User: How can a nanobody grip a site where exposed hydrophobic side chains lie among backbone groups and charges that must give up water on binding? The target is a bacterial thiol-disulfide isomerase/thioredoxin.

Target sequence: MKIEYFKNDKCNVCKAMLPKIQTIAKNFDIDIEVIDIIENPSYPAQKLVFTVPTVIILDEEFEIKRFARNFSISEVINTIERYLEISKK

Starting nanobody: QVQLQESGGGLVQAGGSLRLSCAASGYTVSDYYNGWYRQAPGKEREFVAAISDDGIIIYADSVKGRFTISRDNAKNTVYLQMNSLKPEDTAVYYCAAVRTDRTGATAYWGQGTQVTVSS

This is the structural model for those sequences.
């Protein structure tokens, strides 16, 4: 399982949220990739990511869920917990 | 209903220019992220250019300096000016309108316009 976190350098919300998303990744022992949509525009645009902050949760290449604009850390945690619970089977 | 219609494609010699248009109806172009994508035979669709609702513009590296995206809010139309065309620019070009909500992205696509660049 992997988290992709999309940001830009002028986004104050992205800056404040990043350490919280990194803590989630650490606590669940999952990989995180931080992607700047201005510096590396092709990959975000290929995934239709134009708004920051955006969080995408993936299992390998399969997108489980994404969050954009106004979302809570609790929503991200609940999604990860639910997927891990379902995938134990 | 949301509709996008591309026009302006055709056959052109290398070094030539074309201007693509994407006429939008059922939405206001300045409320969406507007982009151009292209797909060559046997390849995956690739990003070309985008303009955000607040006017931020991004390009793929392969087209920087040659292509220019713009929009005309009065005509509700997005344009792609393509200069210094190369045979590798040959593809079907699609315009897209993208809106992101809290839990997803909704994309509307045109049917595409063929651009063929001969050597």
């Amino acid at each position: 399982m992997k988290i992709e976190y999309f940001k830009n350098d002028k986004c104050n919300v992205c800056k404040a949220m990043l350490p919280k998303i990194q803590t989630i990744a650490k606590n669940f022992d999952i990989d995180i990739e931080v992607i700047d949509i201005i510096e590396n525009p092709s990959y975000p645009a290929q995934k239709l990511v134009f708004t920051v902050p955006t969080v995408i949760i993936l299992d390998e290449e399969f997108e489980i869920k994404r969050f954009a604009r106004n979302f809570s850390i609790s929503e991200v945690i609940n999604t990860i917990e639910r997927y891990l619970e379902i995938s134990k089977k | 209903q949301v509709q996008l219609q591309e026009s302006g494609g055709g056959l052109v010699q290398a070094g030539g220019s074309l201007r693509l248009s994407c006429a939008a109806s059922g939405y206001t172009v300045s409320d969406y992220y507007n982009g151009w994508y292209r797909q060559a035979p046997g390849k995956e669709r690739e990003f070309v250019a985008a303009i955000s609702d607040d006017g931020i513009i991004i390009y793929a590296d392969s087209v920087k300096g040659r292509f220019t995206i713009s929009r005309d809010n009065a005509k509700n139309t997005v344009y792609l000016q393509m200069n210094s065309l190369k045979p590798e620019d040959t593809a079907v070009y699609y315009c897209a309108a993208v809106r992101t909500d809290r839990t997803g992205a909704t994309a509307y696509w045109g049917q595409g316009t063929q651009v063929t660049v001969s050597s």

Reply: It has to cover nonpolar surface while supplying partners for the polar groups it buries. All structures and binding outcomes here are computed, not measured. Numbering runs sequentially along each chain, not by an antibody scheme. Each variant is made from, and compared with, the best binder so far, the incumbent.

User: Is the binder improved by Arg102Gln in CDR3?

Reply: It appears not; predicted binding worsens. Arg102 forms a salt bridge with target Glu75 and hydrogen bonds to the backbone of target Ala68 and Asn70. The glutamine variant cannot be placed reliably, so blaming the lost charge is an inference.

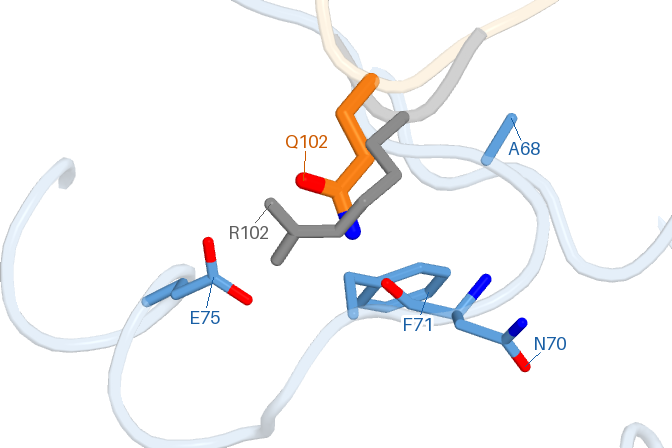
Arg102Gln laid onto the earlier design's pose, with the old side chain gray, the new one orange, and target Ala68, Asn70, Phe71 and Glu75 blue. Each close-up shows one of several predicted models, with close polar atoms joined by dashes; the discussion ignores those that don't recur across predictions.

User: Should Ala107Val, also in CDR3, bind worse than the incumbent?

Reply: Yes, it is predicted to be worse. Ala107 only grazes target Leu48. Branched valine may crowd that spot, but there is no dependable structure to confirm it.

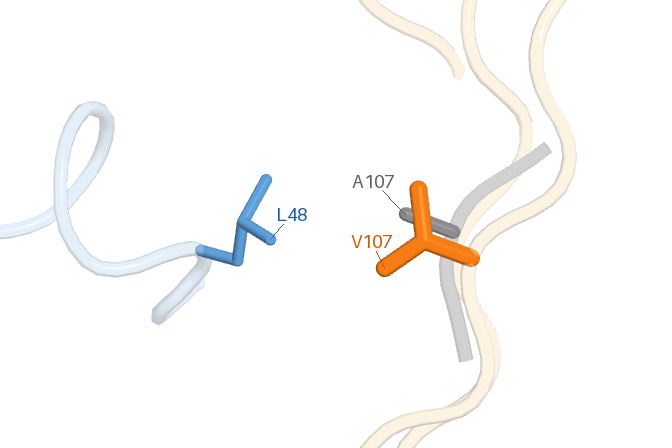
Ala107Val beside target Leu48.

User: Does Ala50Glu in CDR2 leave the target bound more firmly?

Reply: No, far less firmly, by prediction. The binder's Ala50 rests against the target's Phe50. The variant's binding geometry is uncertain, but burying a carboxylate against an aromatic ring would probably cost hydration with little in return.

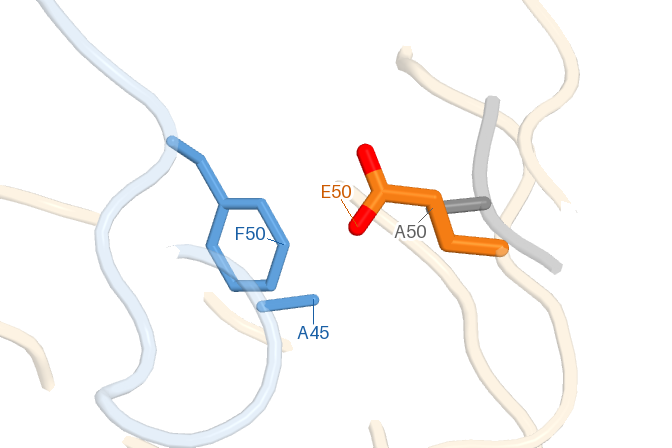
Ala50Glu with target Ala45 and Phe50.

User: Would Val98Leu in CDR3 be worth keeping?

Reply: No, computed binding declines. Val98 lies against target Leu48 and Phe50. Leucine is also hydrophobic, which suggests a problem of size or shape, although no trustworthy pose emerges.

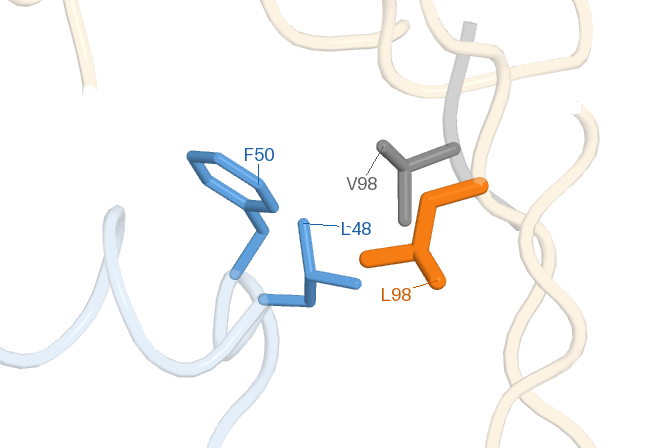
Val98Leu with target Leu48 and Phe50.

User: Is the binder improved by Thr100Gln in CDR3?

Reply: It appears so; predicted binding improves, and this variant becomes the incumbent. Thr100 touches target Thr51 and makes a backbone hydrogen bond to target Arg69. Gln100 instead hydrogen bonds to the target's Phe50 and Thr51 backbone and its Thr51 and Thr54 side chains, while resting on its Ala68. The longer amide, both donor and acceptor, plausibly reaches polar groups that threonine cannot.

Elsewhere, binder Thr103 and Ala107 settle against target Phe67 and Leu48 respectively, while binder Tyr33 loses its hydrogen bond to the target's Phe50 backbone.

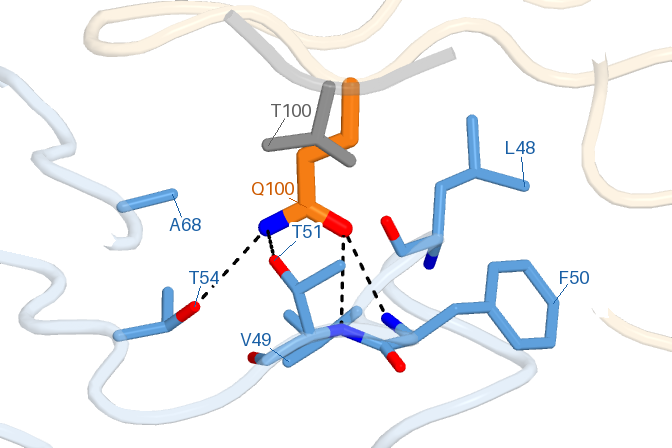
Thr100Gln among target Phe50, Thr51, Thr54 and Ala68.

User: Should Tyr33Arg in CDR1 bind worse than this new incumbent?

Reply: Yes, it is expected to be far worse. Tyr33 covers target Phe50 and Thr51. A long, charged side chain may be poorly tolerated beside that phenyl ring, though the variant's placement is too uncertain to tell.

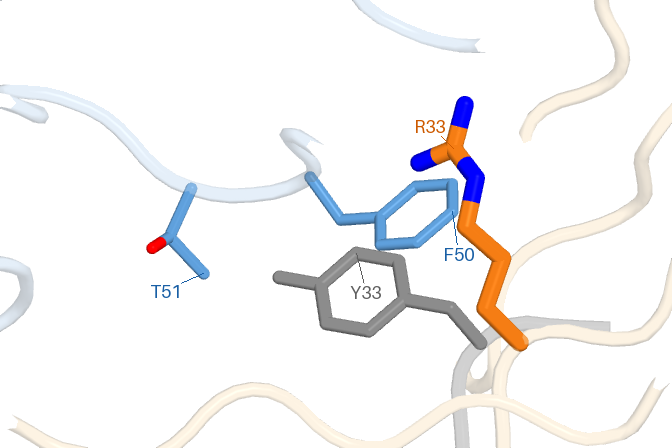
Tyr33Arg near target Phe50 and Thr51.

User: Does Arg102Phe hold the target more firmly?

Reply: No, less firmly in the prediction. Phenylalanine only brushes target Ala68 and Asn70, giving up arginine's hydrogen bonds to them and its salt bridge to target Glu75. Binder Tyr33 regains its hydrogen bond, but Gln100 loses its bond to target Thr54, and binder Thr103 and Ala107 lose their packing. Arginine may therefore help position the rest of CDR3.

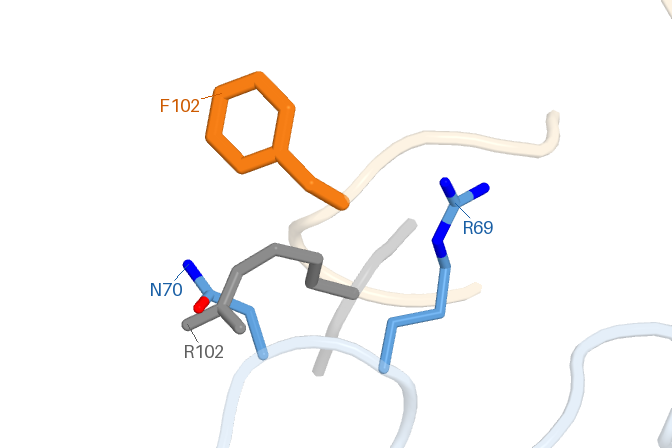
Arg102Phe, with the old binder laid onto the new pose, near target Arg69 and Asn70.

User: If Val98Tyr were adopted, would it be worth keeping?

Reply: No, modelled binding declines. Tyrosine still contacts target Leu48 and Phe50, but binder Gln100 loses both hydrogen bonds to the target backbone, and binder Ala107 comes off target Leu48. The larger ring seems to fit at its neighbours' expense.

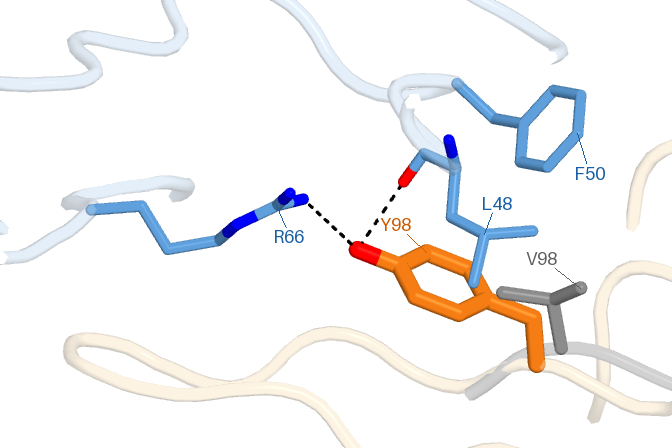
Val98Tyr with target Leu48, Phe50 and Arg66.

User: Is the binder improved by Tyr33Asn?

Reply: It appears so; computed binding improves, and the edit joins Thr100Gln in the incumbent. Asparagine keeps tyrosine's contact with target Phe50 but not with target Thr51, which also loses its side-chain hydrogen bond with binder Gln100. Meanwhile, binder Asp53 gains a salt bridge to target Arg69. The smaller residue may help by letting that pair meet.

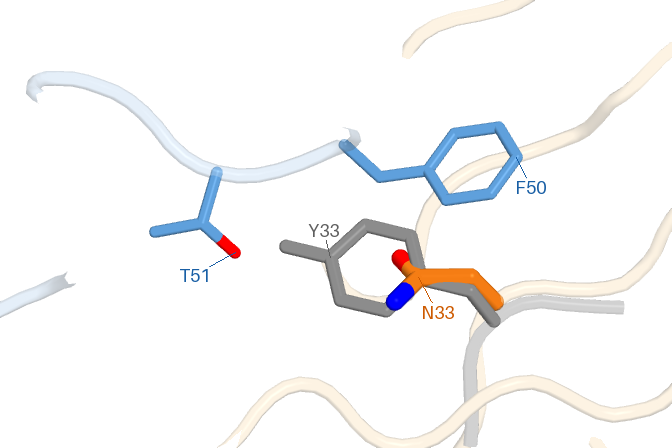
Tyr33Asn near target Phe50 and Thr51.

User: Should Ile58Leu in CDR2 bind worse than the incumbent?

Reply: No, it is predicted to bind better, and it is carried forward. Ile58 touches target Pro41 and Phe50; leucine keeps both and adds target Ile38. Moving the branch one carbon outward apparently suits this hydrophobic patch without adding bulk.

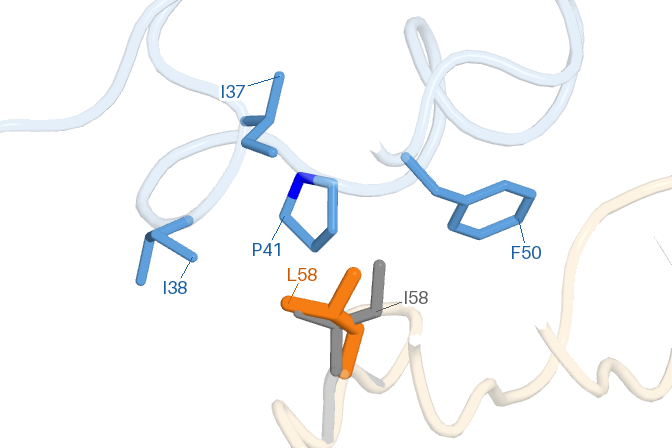
Ile58Leu with target Ile37, Ile38, Pro41 and Phe50.

User: Does Arg102Trp leave the target bound more firmly?

Reply: No, less firmly, as modelled. Tryptophan preserves the backbone hydrogen bond with target Ala68 and the contact with target Asn70, but cannot form the salt bridge to target Glu75. The incumbent's contacts from Thr103 to target Lys65 and Phe67, and from Ala105 to target Leu48, also vanish. A large ring seems a poor substitute for charge here.

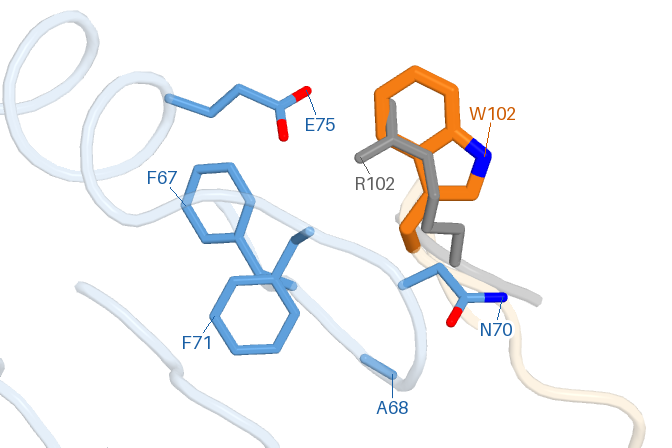
Arg102Trp with target Phe67, Ala68, Asn70, Phe71 and Glu75.

User: Would Ser52Leu in CDR2 be worth keeping?

Reply: Not especially; predicted binding barely changes, so serine stays. Ser52 has no consistent target contact, whereas leucine reaches target Phe50. However, binder Asp53 loses its salt bridge to target Arg69, and binder Arg102 leaves target Asn70. The gain and losses may cancel.

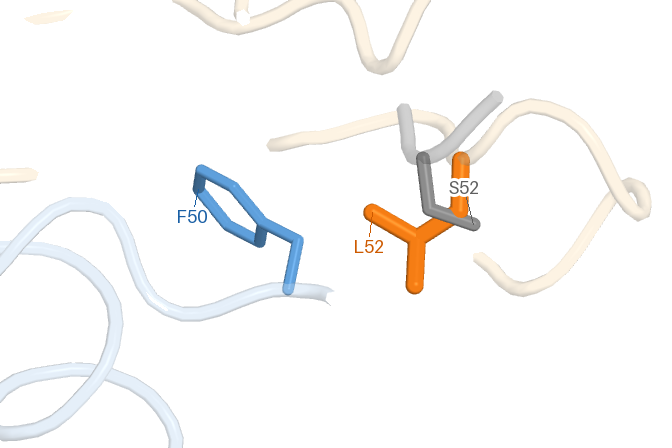
Ser52Leu beside target Phe50.

User: Is the binder improved by Arg102Lys?

Reply: It appears not; computed binding is about the same, and arginine stays. Lysine keeps the backbone bond with target Ala68 and the salt bridge to target Glu75, while leaning on target Phe71 instead of Asn70. Set against the neutral replacements, this suggests that positive charge matters more than arginine's particular shape.

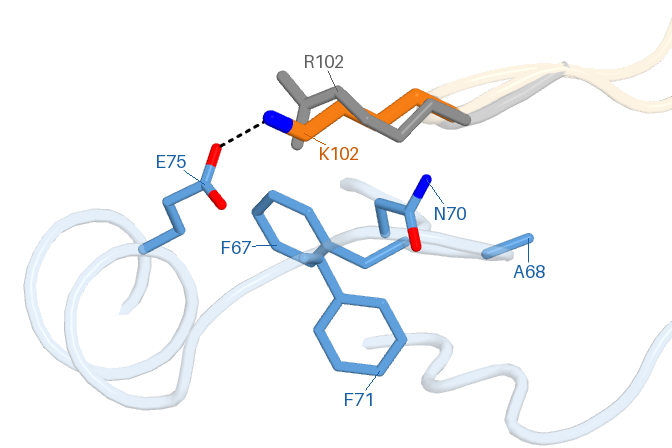
Arg102Lys with target Phe67, Ala68, Asn70, Phe71 and Glu75.

User: Should Leu58Phe bind worse than the incumbent?

Reply: No, it is expected to bind about equally, and leucine is retained. Phenylalanine keeps the contacts with target Ile38, Pro41 and Phe50 and extends to target Ile37. The contacts do not explain why the wider coverage brings no gain.

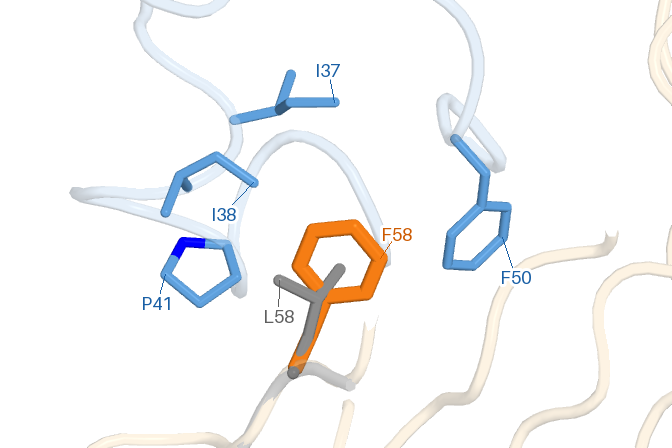
Leu58Phe with target Ile37, Ile38, Pro41 and Phe50.

User: Does the reversal Asn33Tyr hold the target more firmly?

Reply: No, less firmly, by prediction. Tyrosine touches target Thr51 as well as Phe50, but the salt bridge between binder Asp53 and target Arg69 disappears. That supports the idea that asparagine helps by accommodating this pair.

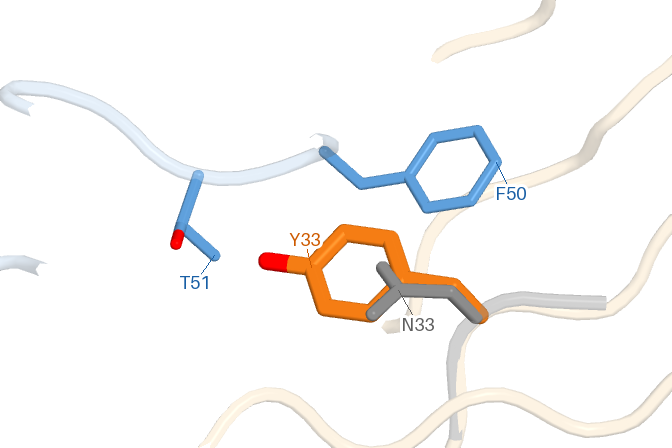
Asn33Tyr near target Phe50 and Thr51.

User: Would Ile56Val in CDR2 be worth adopting?

Reply: Not especially; modelled binding hardly moves, so isoleucine remains. Ile56 sits against target Ile38, which the shorter valine scarcely reaches. That contact probably contributes little.

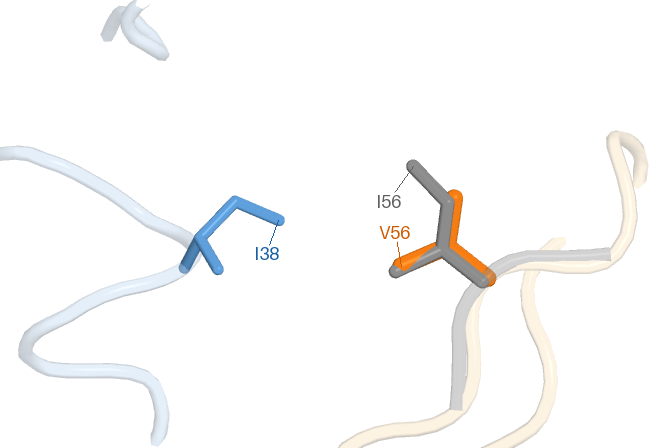
Ile56Val beside target Ile38.

User: Is the binder improved by Arg102Ile?

Reply: It appears not; predicted binding worsens. Isoleucine still touches target Asn70, but loses the backbone bond with target Ala68 and the salt bridge to target Glu75. Binder Gln100, Thr103 and Ala105 also part from target Thr54, Phe67 and Leu48 respectively. A contact gained between framework Trp109 and target Leu48 apparently cannot make up for the loosened CDR3.

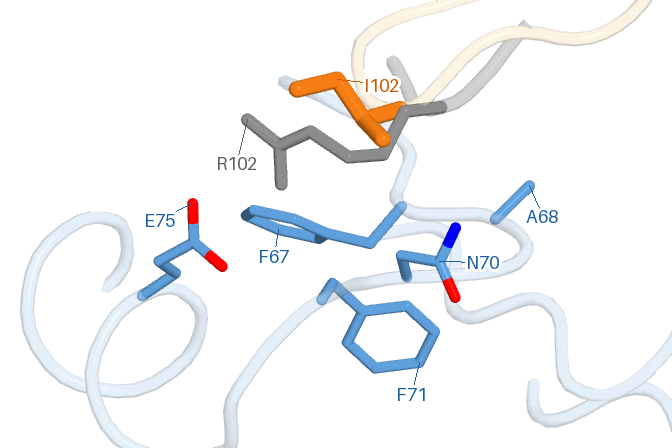
Arg102Ile with target Phe67, Ala68, Asn70, Phe71 and Glu75.

User: Which design comes out best overall?

Reply: The Tyr33Asn/Ile58Leu/Thr100Gln variant, which is predicted to bind far better than the starting nanobody. Confidence in its modelled interface is moderate.

Final sequence: QVQLQESGGGLVQAGGSLRLSCAASGYTVSDYNNGWYRQAPGKEREFVAAISDDGIILYADSVKGRFTISRDNAKNTVYLQMNSLKPEDTAVYYCAAVRQDRTGATAYWGQGTQVTVSS

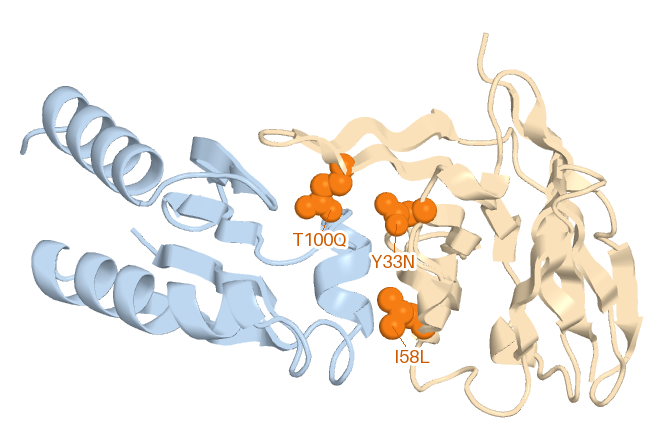
The whole final complex, with the target pale blue, the binder pale orange and the Tyr33Asn/Ile58Leu/Thr100Gln side chains as orange spheres.

User: What does this target want from a binder?

Reply: The predictions favor compact, uncharged side chains around target Phe50: binder Asn33, Ala50 and Val98, the last also covering target Leu48. Leucine or phenylalanine at binder position 58 suits the patch formed by target Ile38, Pro41 and Phe50. The binder's framework residues Tyr37, Arg45 and Phe47 meet the target helix from Pro41 to Gln46, though no variant tests them.

For polar contacts, they favor glutamine at binder position 100 to reach the target's backbone and Thr54, arginine or lysine at 102 to pair with target Glu75, and an arrangement that lets binder Asp53 meet target Arg69.

They argue against glutamate at binder position 50 and arginine at 33 most strongly, and also against neutral replacements at 102 and larger side chains at 98 or 107. Extra hydrophobic contact alone does not ensure a predicted gain, especially when hydrogen bonds or salt bridges are lost elsewhere.